Client: The target is a DUF3806 domain-containing protein from Acidobacteriaceae, and its site features a phenylalanine on a loop, beside helices bearing both charged and greasy side chains.

The target sequence is: MTAREQLANTSFESLDAMMQAYAAEAVRVAATEYGKKLDYTAASVDALDSILSALPSVPEAELEWLTKLWGSYFGEVFRRRYSAEWTMSEYPGAKFAVPTLEIGGSRIYPLLKVHRRLTIGASESLANFAEMAQKRLDASHPLAN

The starting design, a 93-residue minibinder, is: MKEELEAFKKRIKKLKEAFKKGNPVDLWLALLELEDLYEKFADVLEEAAEKDEEIRKKLEELEKKYDEATKDEDKWVEFFEFAYELAEEVLEQ

Structure prediction before any mutation:
């Protein structure tokens, strides 16, 4: 049974548990398939963007997997830096709850951002988003790690 | 177009089957796929509704069921069943 199949068949106790499990697999995939070290630092987002730039056209059948894989990793970079909390919350204009990181009074949507990166392409740069988001969050949370 | 509507029906059936056991992230992803698929077929559905008042009524009912399902998870299966039947009617025109 592949790691992808094992993760799909796992009943997670929480969003945190799910996101950490998918992110750990992203680290393993990055190392074994792309020769990239993902260490949850802000700098590693550049490596993630490079991995995504190397992908061929993403088949529709792969979007769910890749969104969970790379989206969980991307979110964990923020969760760990800001001691954030995973939740499901309303995105402005959306009709249903979206996977969200709560950082004090701020919200970011890492899985949605990666989904857009996979479907729209390089104009949805994760590195640019992360740089801008971290500027905002660091200004709002001066005592964060 | 006809091939894409058949793929739509297949996708709807798979989403219905997966819905019962999915975690909230899987539900969110399924709903994103559904919205994208609906947007791709909106023109076909609207054209059919312009030519057939019964299709118009069913399209309005579908939209009502969608709104209800966003407020009550237990209504998603009913929505998927209705969407499947409507797609069949449009295919058989």
């Amino acid at each position: 049974m592949t790691a992808r199949e094992q993760l799909a068949n796992t009943s997670f106790e929480s969003l945190d548990a799910m996101m950490q499990a998918y992110a750990a697999e992203a680290v393993r995939v990055a190392a074994t398939e792309y020769g990239k070290k993902l260490d949850y630092t802000a700098a590693s987002v550049d490596a993630l963007d490079s991995i995504l730039s190397a992908l061929p056209s993403v088949p529709e059948a792969e979007l769910e997997w890749l969104t969970k894989l790379w989206g969980s990793y991307f979110g964990e970079v923020f969760r760990r830096r800001y001691s954030a909390e995973w939740t499901m919350s309303e995105y402005p204009g959306a009709k249903f709850a979206v996977p969200t990181l709560e950082i004090g009074g701020s919200r970011i949507y890492p899985l949605l951002k990666v989904h857009r990166r996979l479907t729209i392409g390089a104009s949805e740069s994760l590195a640019n988003f992360a740089e801008m988001a971290q500027k905002r969050l660091d200004a709002s949370h001066p005592l964060a790690n | 177009m006809k091939e894409e509507l058949e793929a739509f029906k297949k996708r709807i059936k798979k989403l219905k089957e997966a819905f019962k056991k999915g975690n909230p992230v899987d539900l969110w992803l399924a709903l994103l796929e559904l919205e994208d698929l609906y947007e791709k077929f909106a023109d076909v559905l609207e054209e059919a509704a312009e030519k057939d008042e019964e299709i118009r009524k069913k399209l309005e009912e579908l939209e009502k069921k969608y709104d209800e399902a966003t407020k009550d998870e237990d209504k998603w299966v009913e929505f998927f069943e209705f969407a499947y039947e409507l797609a069949e009617e449009v295919l058989e025109q």

Consultant: Every structure and binding change here is a computational prediction, not a measurement. That phenylalanine is target F96. The binder's second helix lies against it, with binder W28 reaching target T67, F96, V98, P99, L111 and L112. All mutations are in the binder, and each mutant is compared with the parent, the best design so far.

Client: Quick check on V25→H + E35→L: gain, loss or wash?

Consultant: A large predicted loss. In the parent, binder V25 nestles against target M18, K68 and P99, and binder E35 touches target F96. The mutant has no reliable placement. A polar histidine may fit poorly in valine's largely greasy niche, but either mutation could be responsible.

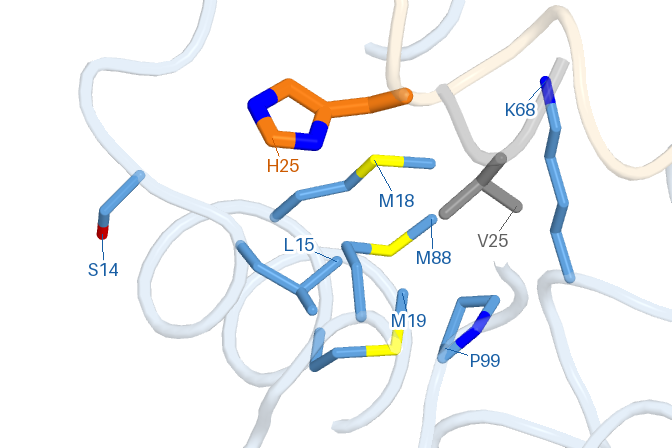
V25→H near target M18, K68 and P99, with the old side chain gray, the new one orange and target residues blue. The close-ups each come from a single predicted structure, whose polar contacts are dashed; some don't hold up in repeat predictions, and the text doesn't count them.

Client: L29→A + L31→Y: keep or toss?

Consultant: Toss; predicted binding worsens sharply. Binder L29 rests on target E64, T67 and K68, and binder L31 on target F96. Alanine shortens one side chain while tyrosine enlarges the other, but with no trustworthy pose, the blame stays unassigned.

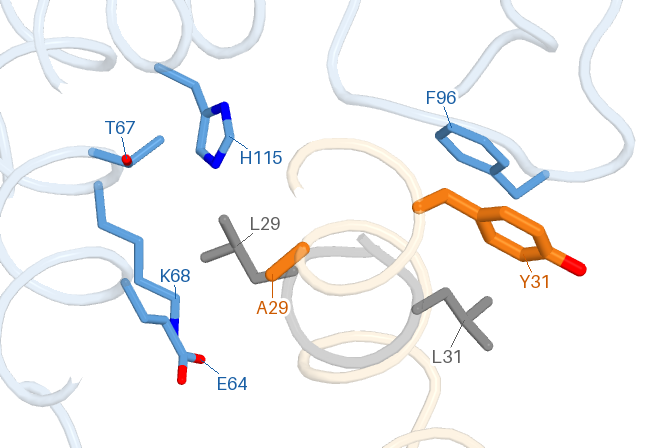
L29→A + L31→Y, with target E64, T67, K68 and F96.

Client: Is L31→K + Y66→F stronger or weaker than the parent?

Consultant: Neither; it is predicted to bind about equally. Binder K31 still lies against target F96, plausibly through its hydrocarbon stem. Binder positions 66 and 70 both lose touch with target K95, at no evident net cost.

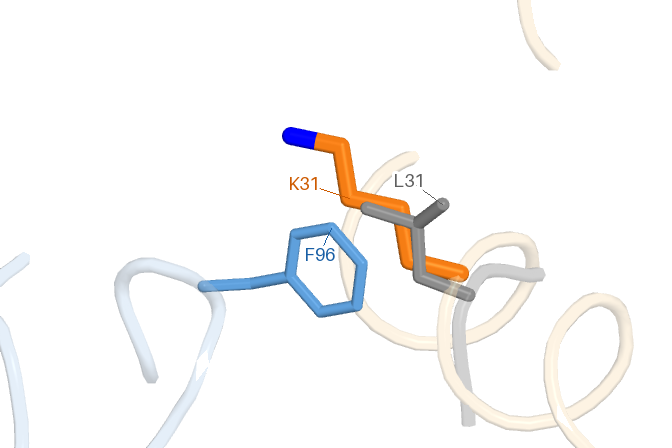
L31→K beside target F96.

Client: What is the expected effect of P24→Y + W28→L?

Consultant: Expected to diminish binding greatly, with no convincing complex. Binder P24 touches target M88, while W28 spans the hydrophobic patch. Leucine probably cannot cover what the broad tryptophan ring does, though replacing proline with bulky tyrosine could also hurt.

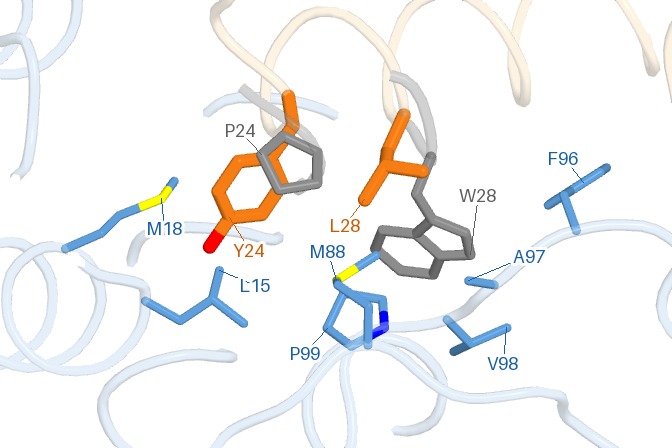
W28→L + P24→Y laid onto the parent's pose, with target M88, F96, V98 and P99.

Client: Is D26→R + L31→F likely to keep, gain or lose binding?

Consultant: Likely to lose a lot; the pose becomes uncertain. Binder D26 forms a salt bridge with target K68, despite sitting near the like-charged target E64. Arginine might suit that glutamate but would repel the lysine. The larger ring at binder 31, next to target F96, is another suspect.

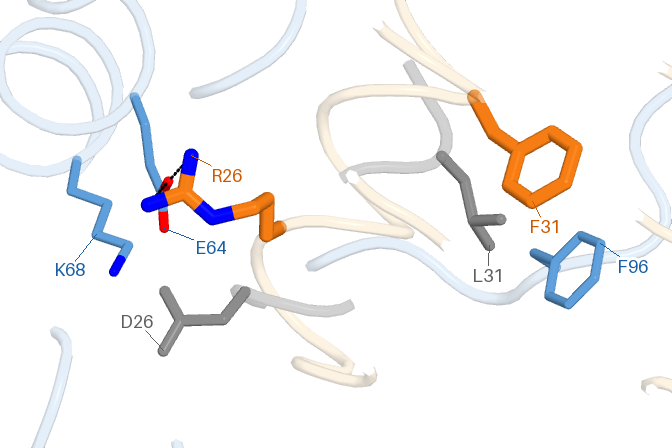
D26→R + L31→F, with target E64, K68 and F96.

Client: Is L29→V alone an improvement or a regression?

Consultant: A large predicted regression, without a dependable pose. Valine is shorter than leucine and less comfortable in a helix. This particular parent may rely on leucine's reach to target E64, T67 and K68.

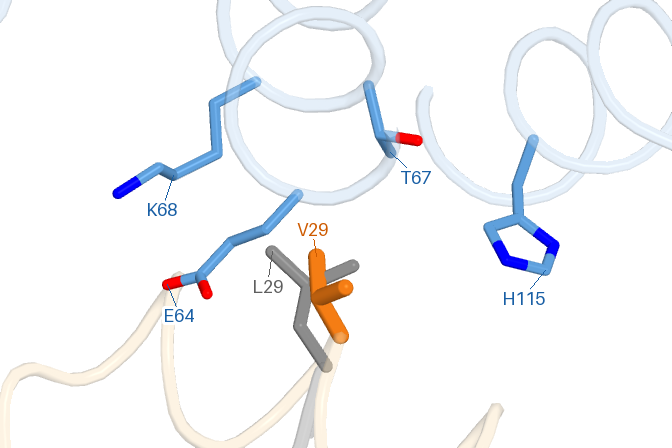
L29→V near target E64, T67 and K68.

Client: R11→Y + L29→N: gain, loss or wash?

Consultant: A heavy loss in the prediction, which finds no clear placement. Tyrosine gives up the charge that pairs binder R11, on the first helix, with target E60. Asparagine makes binder 29 shorter and polar. Either could matter.

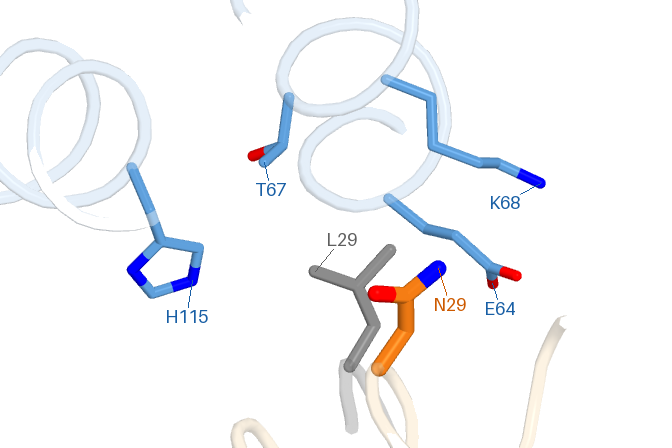
L29→N laid onto the parent's pose, near target E64, T67 and K68.

Client: Keep or toss R11→K?

Consultant: Keep; predicted binding improves greatly, and this becomes the parent. Lysine retains the salt bridge to target E60 and also packs against it. Elsewhere, binder K14 gains a salt bridge to target E64, and binder W76 meets target K95 and F96, while binder L32 leaves F96. The slimmer side chain may let the whole binder settle differently.

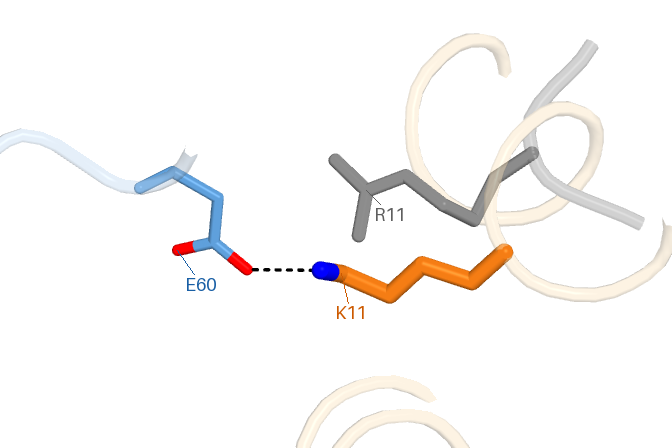
R11→K beside target E60.

Client: Does K14→Y + L32→S make a stronger binder or a weaker one?

Consultant: A much weaker one, as modelled, with no credible pose. Tyrosine cannot reproduce binder K14's salt bridge to target E64, and small, polar serine is an unlikely substitute for binder L32 against target H115. Their effects cannot be separated.

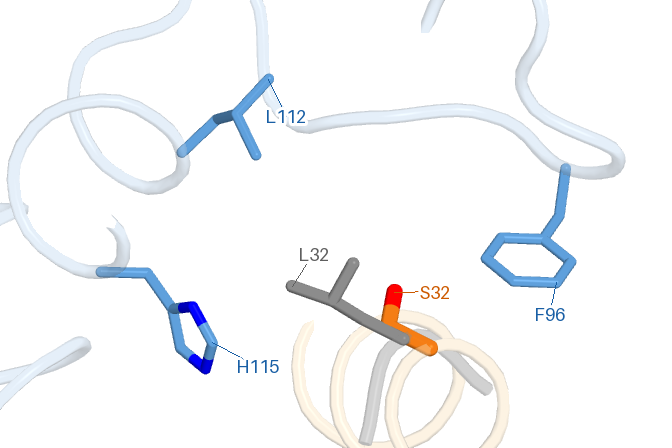
L32→S near target F96, L112 and H115.

Client: What should I expect from E33→L + D36→E?

Consultant: Binding is expected to improve, so both mutations enter the parent. Binder E33 only grazes target L63, E64 and H115, whereas leucine packs against L63 and removes a negative charge near E64. Binder D36 hardly reaches target H115, but the longer glutamate rests on it and forms a hydrogen bond. Both changes look plausible as contributors.

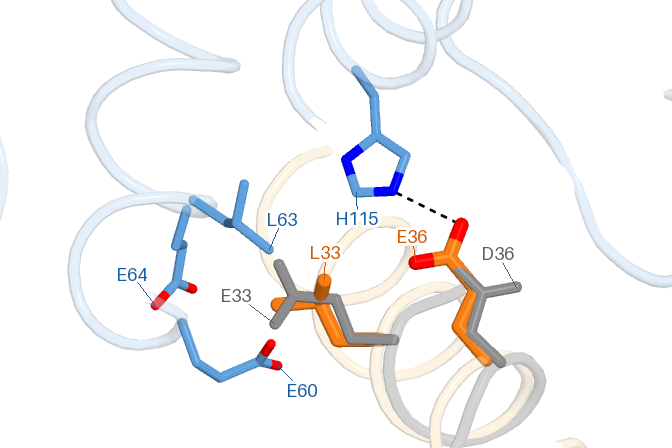
E33→L + D36→E, with target L63, E64 and H115.

Client: Does L31→K + L37→N keep, gain or lose binding?

Consultant: It is likely to lose a great deal. Binder K31 still touches target F96, and binder N37 adds a hydrogen bond to target E60 where leucine has no lasting contact. Binder T70 picks up target K95, but binder E35 loses it, and binder K11 stops packing on E60. Since K31 is tolerated in an earlier mutant, I suspect N37, perhaps because leucine supports the binder's fold.

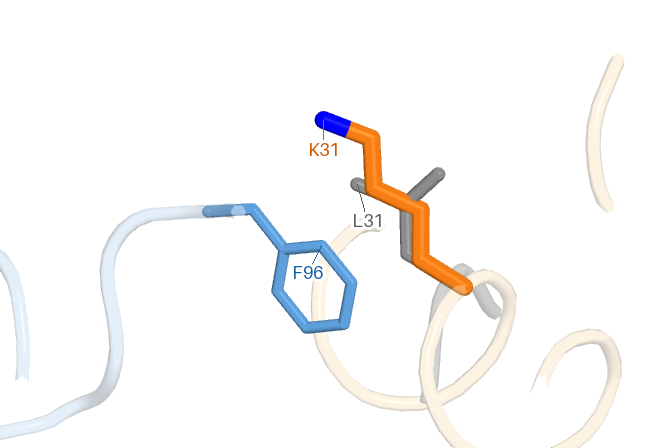
L31→K next to target F96.

Client: K11→R + L33→E: improvement or regression?

Consultant: A predicted regression. Both mutations restore starting residues. Binder R11 keeps the packing and salt bridge with target E60, but binder E33 only brushes target L63, and binder E36 loses its hold on target H115. Leucine may help seat that stretch of helix, though the arginine could share the blame.

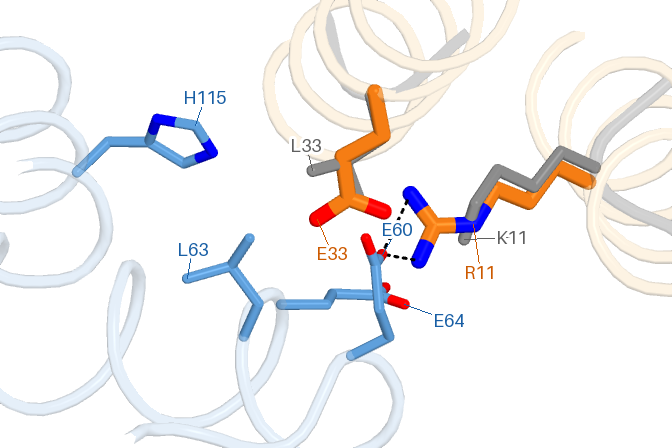
L33→E + K11→R, with target E60, L63, E64 and H115.

Client: Gain, loss or wash for Y84→W + Q93→S?

Consultant: A predicted wash. Binder 84 is in the fourth helix and 93 is at the chain's end. Neither makes a persistent target contact before or after.

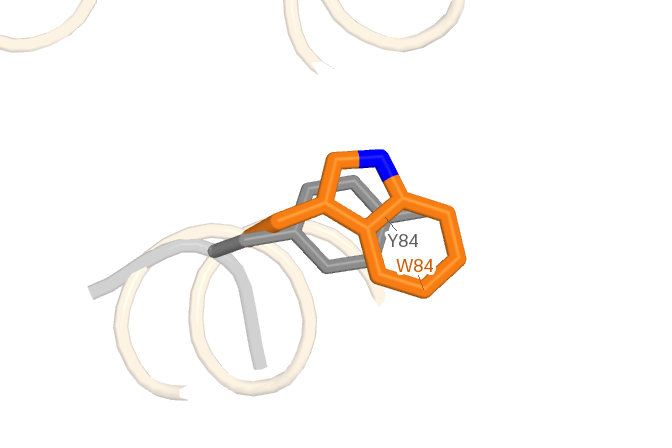
Y84→W, with no target residue close enough to be drawn.

Client: And L29→V + Y66→Q, keep or toss?

Consultant: Keep; computed binding improves, making this the parent. Binder V29 touches only target E64, giving up T67 and K68, and binder Q66 lies against target K95 as tyrosine does. Binder V25 gains target M19, and binder T70 replaces E35 in packing on K95. Valine alone does badly in the starting design, so its effect seems to depend on glutamine or the mutations already carried forward. The contacts don't settle which.

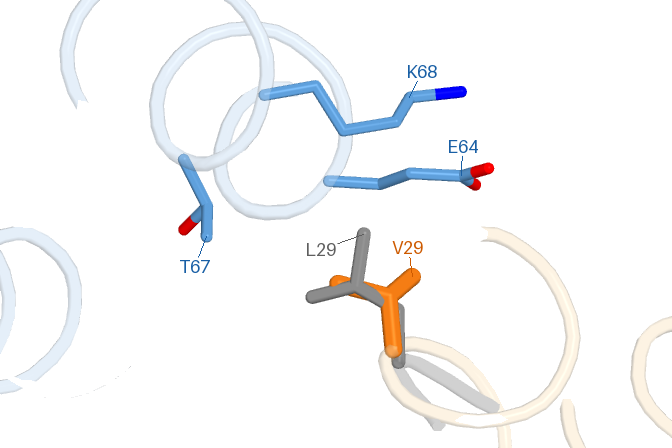
L29→V near target E64, T67 and K68.

Client: Is L31→K by itself stronger or weaker?

Consultant: Neither; predicted binding is about the same. Both side chains lie against target F96, suggesting that a hydrocarbon stem suffices. This strengthens the suspicion that L37→N causes the earlier drop. The parent keeps leucine.

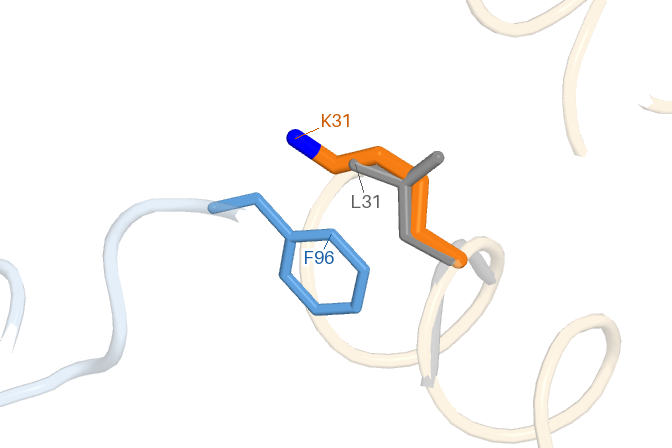
L31→K against target F96.

Client: What is the expected effect of T70→V?

Consultant: Essentially none is expected, so threonine stays. The similarly shaped valine also touches target K95, implying that the hydroxyl adds little.

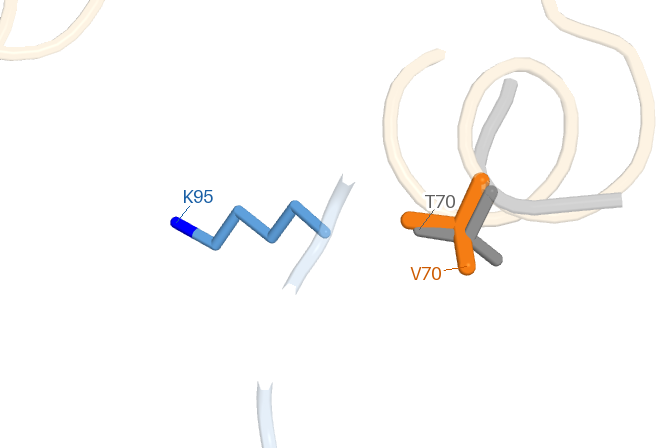
T70→V beside target K95.

Client: Which design comes out best?

Consultant: The one carrying R11→K + L29→V + E33→L + D36→E + Y66→Q. It has a confidently modelled interface and is predicted to bind far better than the start.

Its sequence is: MKEELEAFKKKIKKLKEAFKKGNPVDLWVALLLLEELYEKFADVLEEAAEKDEEIRKKLEELEKKQDEATKDEDKWVEFFEFAYELAEEVLEQ

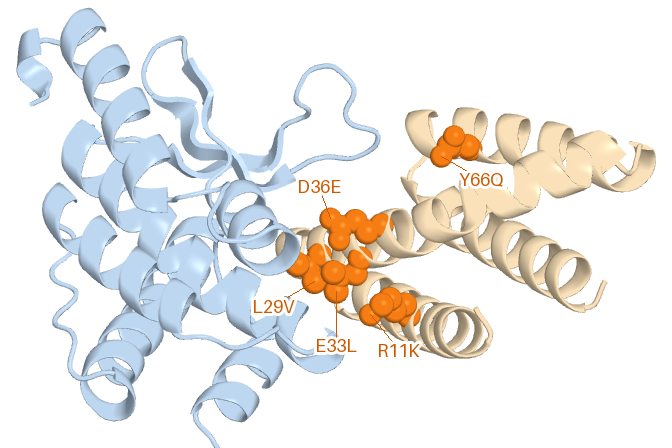
The final complex, with the target pale blue, the binder pale orange and side chains that differ from the start as orange spheres.

Client: So what does this target want from a binder?

Consultant: The predictions favor a hydrophobic center with matched charges around it. Binder W28 covers the patch around target F96, with V25 against target M18 and P99, L32 against target L112 and H115, and L33 against target L63. Binder lysines 11 and 14 pair with target E60 and E64, binder D26 with target K68, and binder E36 reaches target H115. Most of these preferences are inferred from paired mutations; lysine over arginine at 11 is the clearest single gain.

Binder 31 accepts leucine or lysine, 70 accepts threonine or valine, and 29 depends on context. The predictions argue against shrinking W28, putting polar residues at 25, 32 or 37, and removing or reversing the paired charges.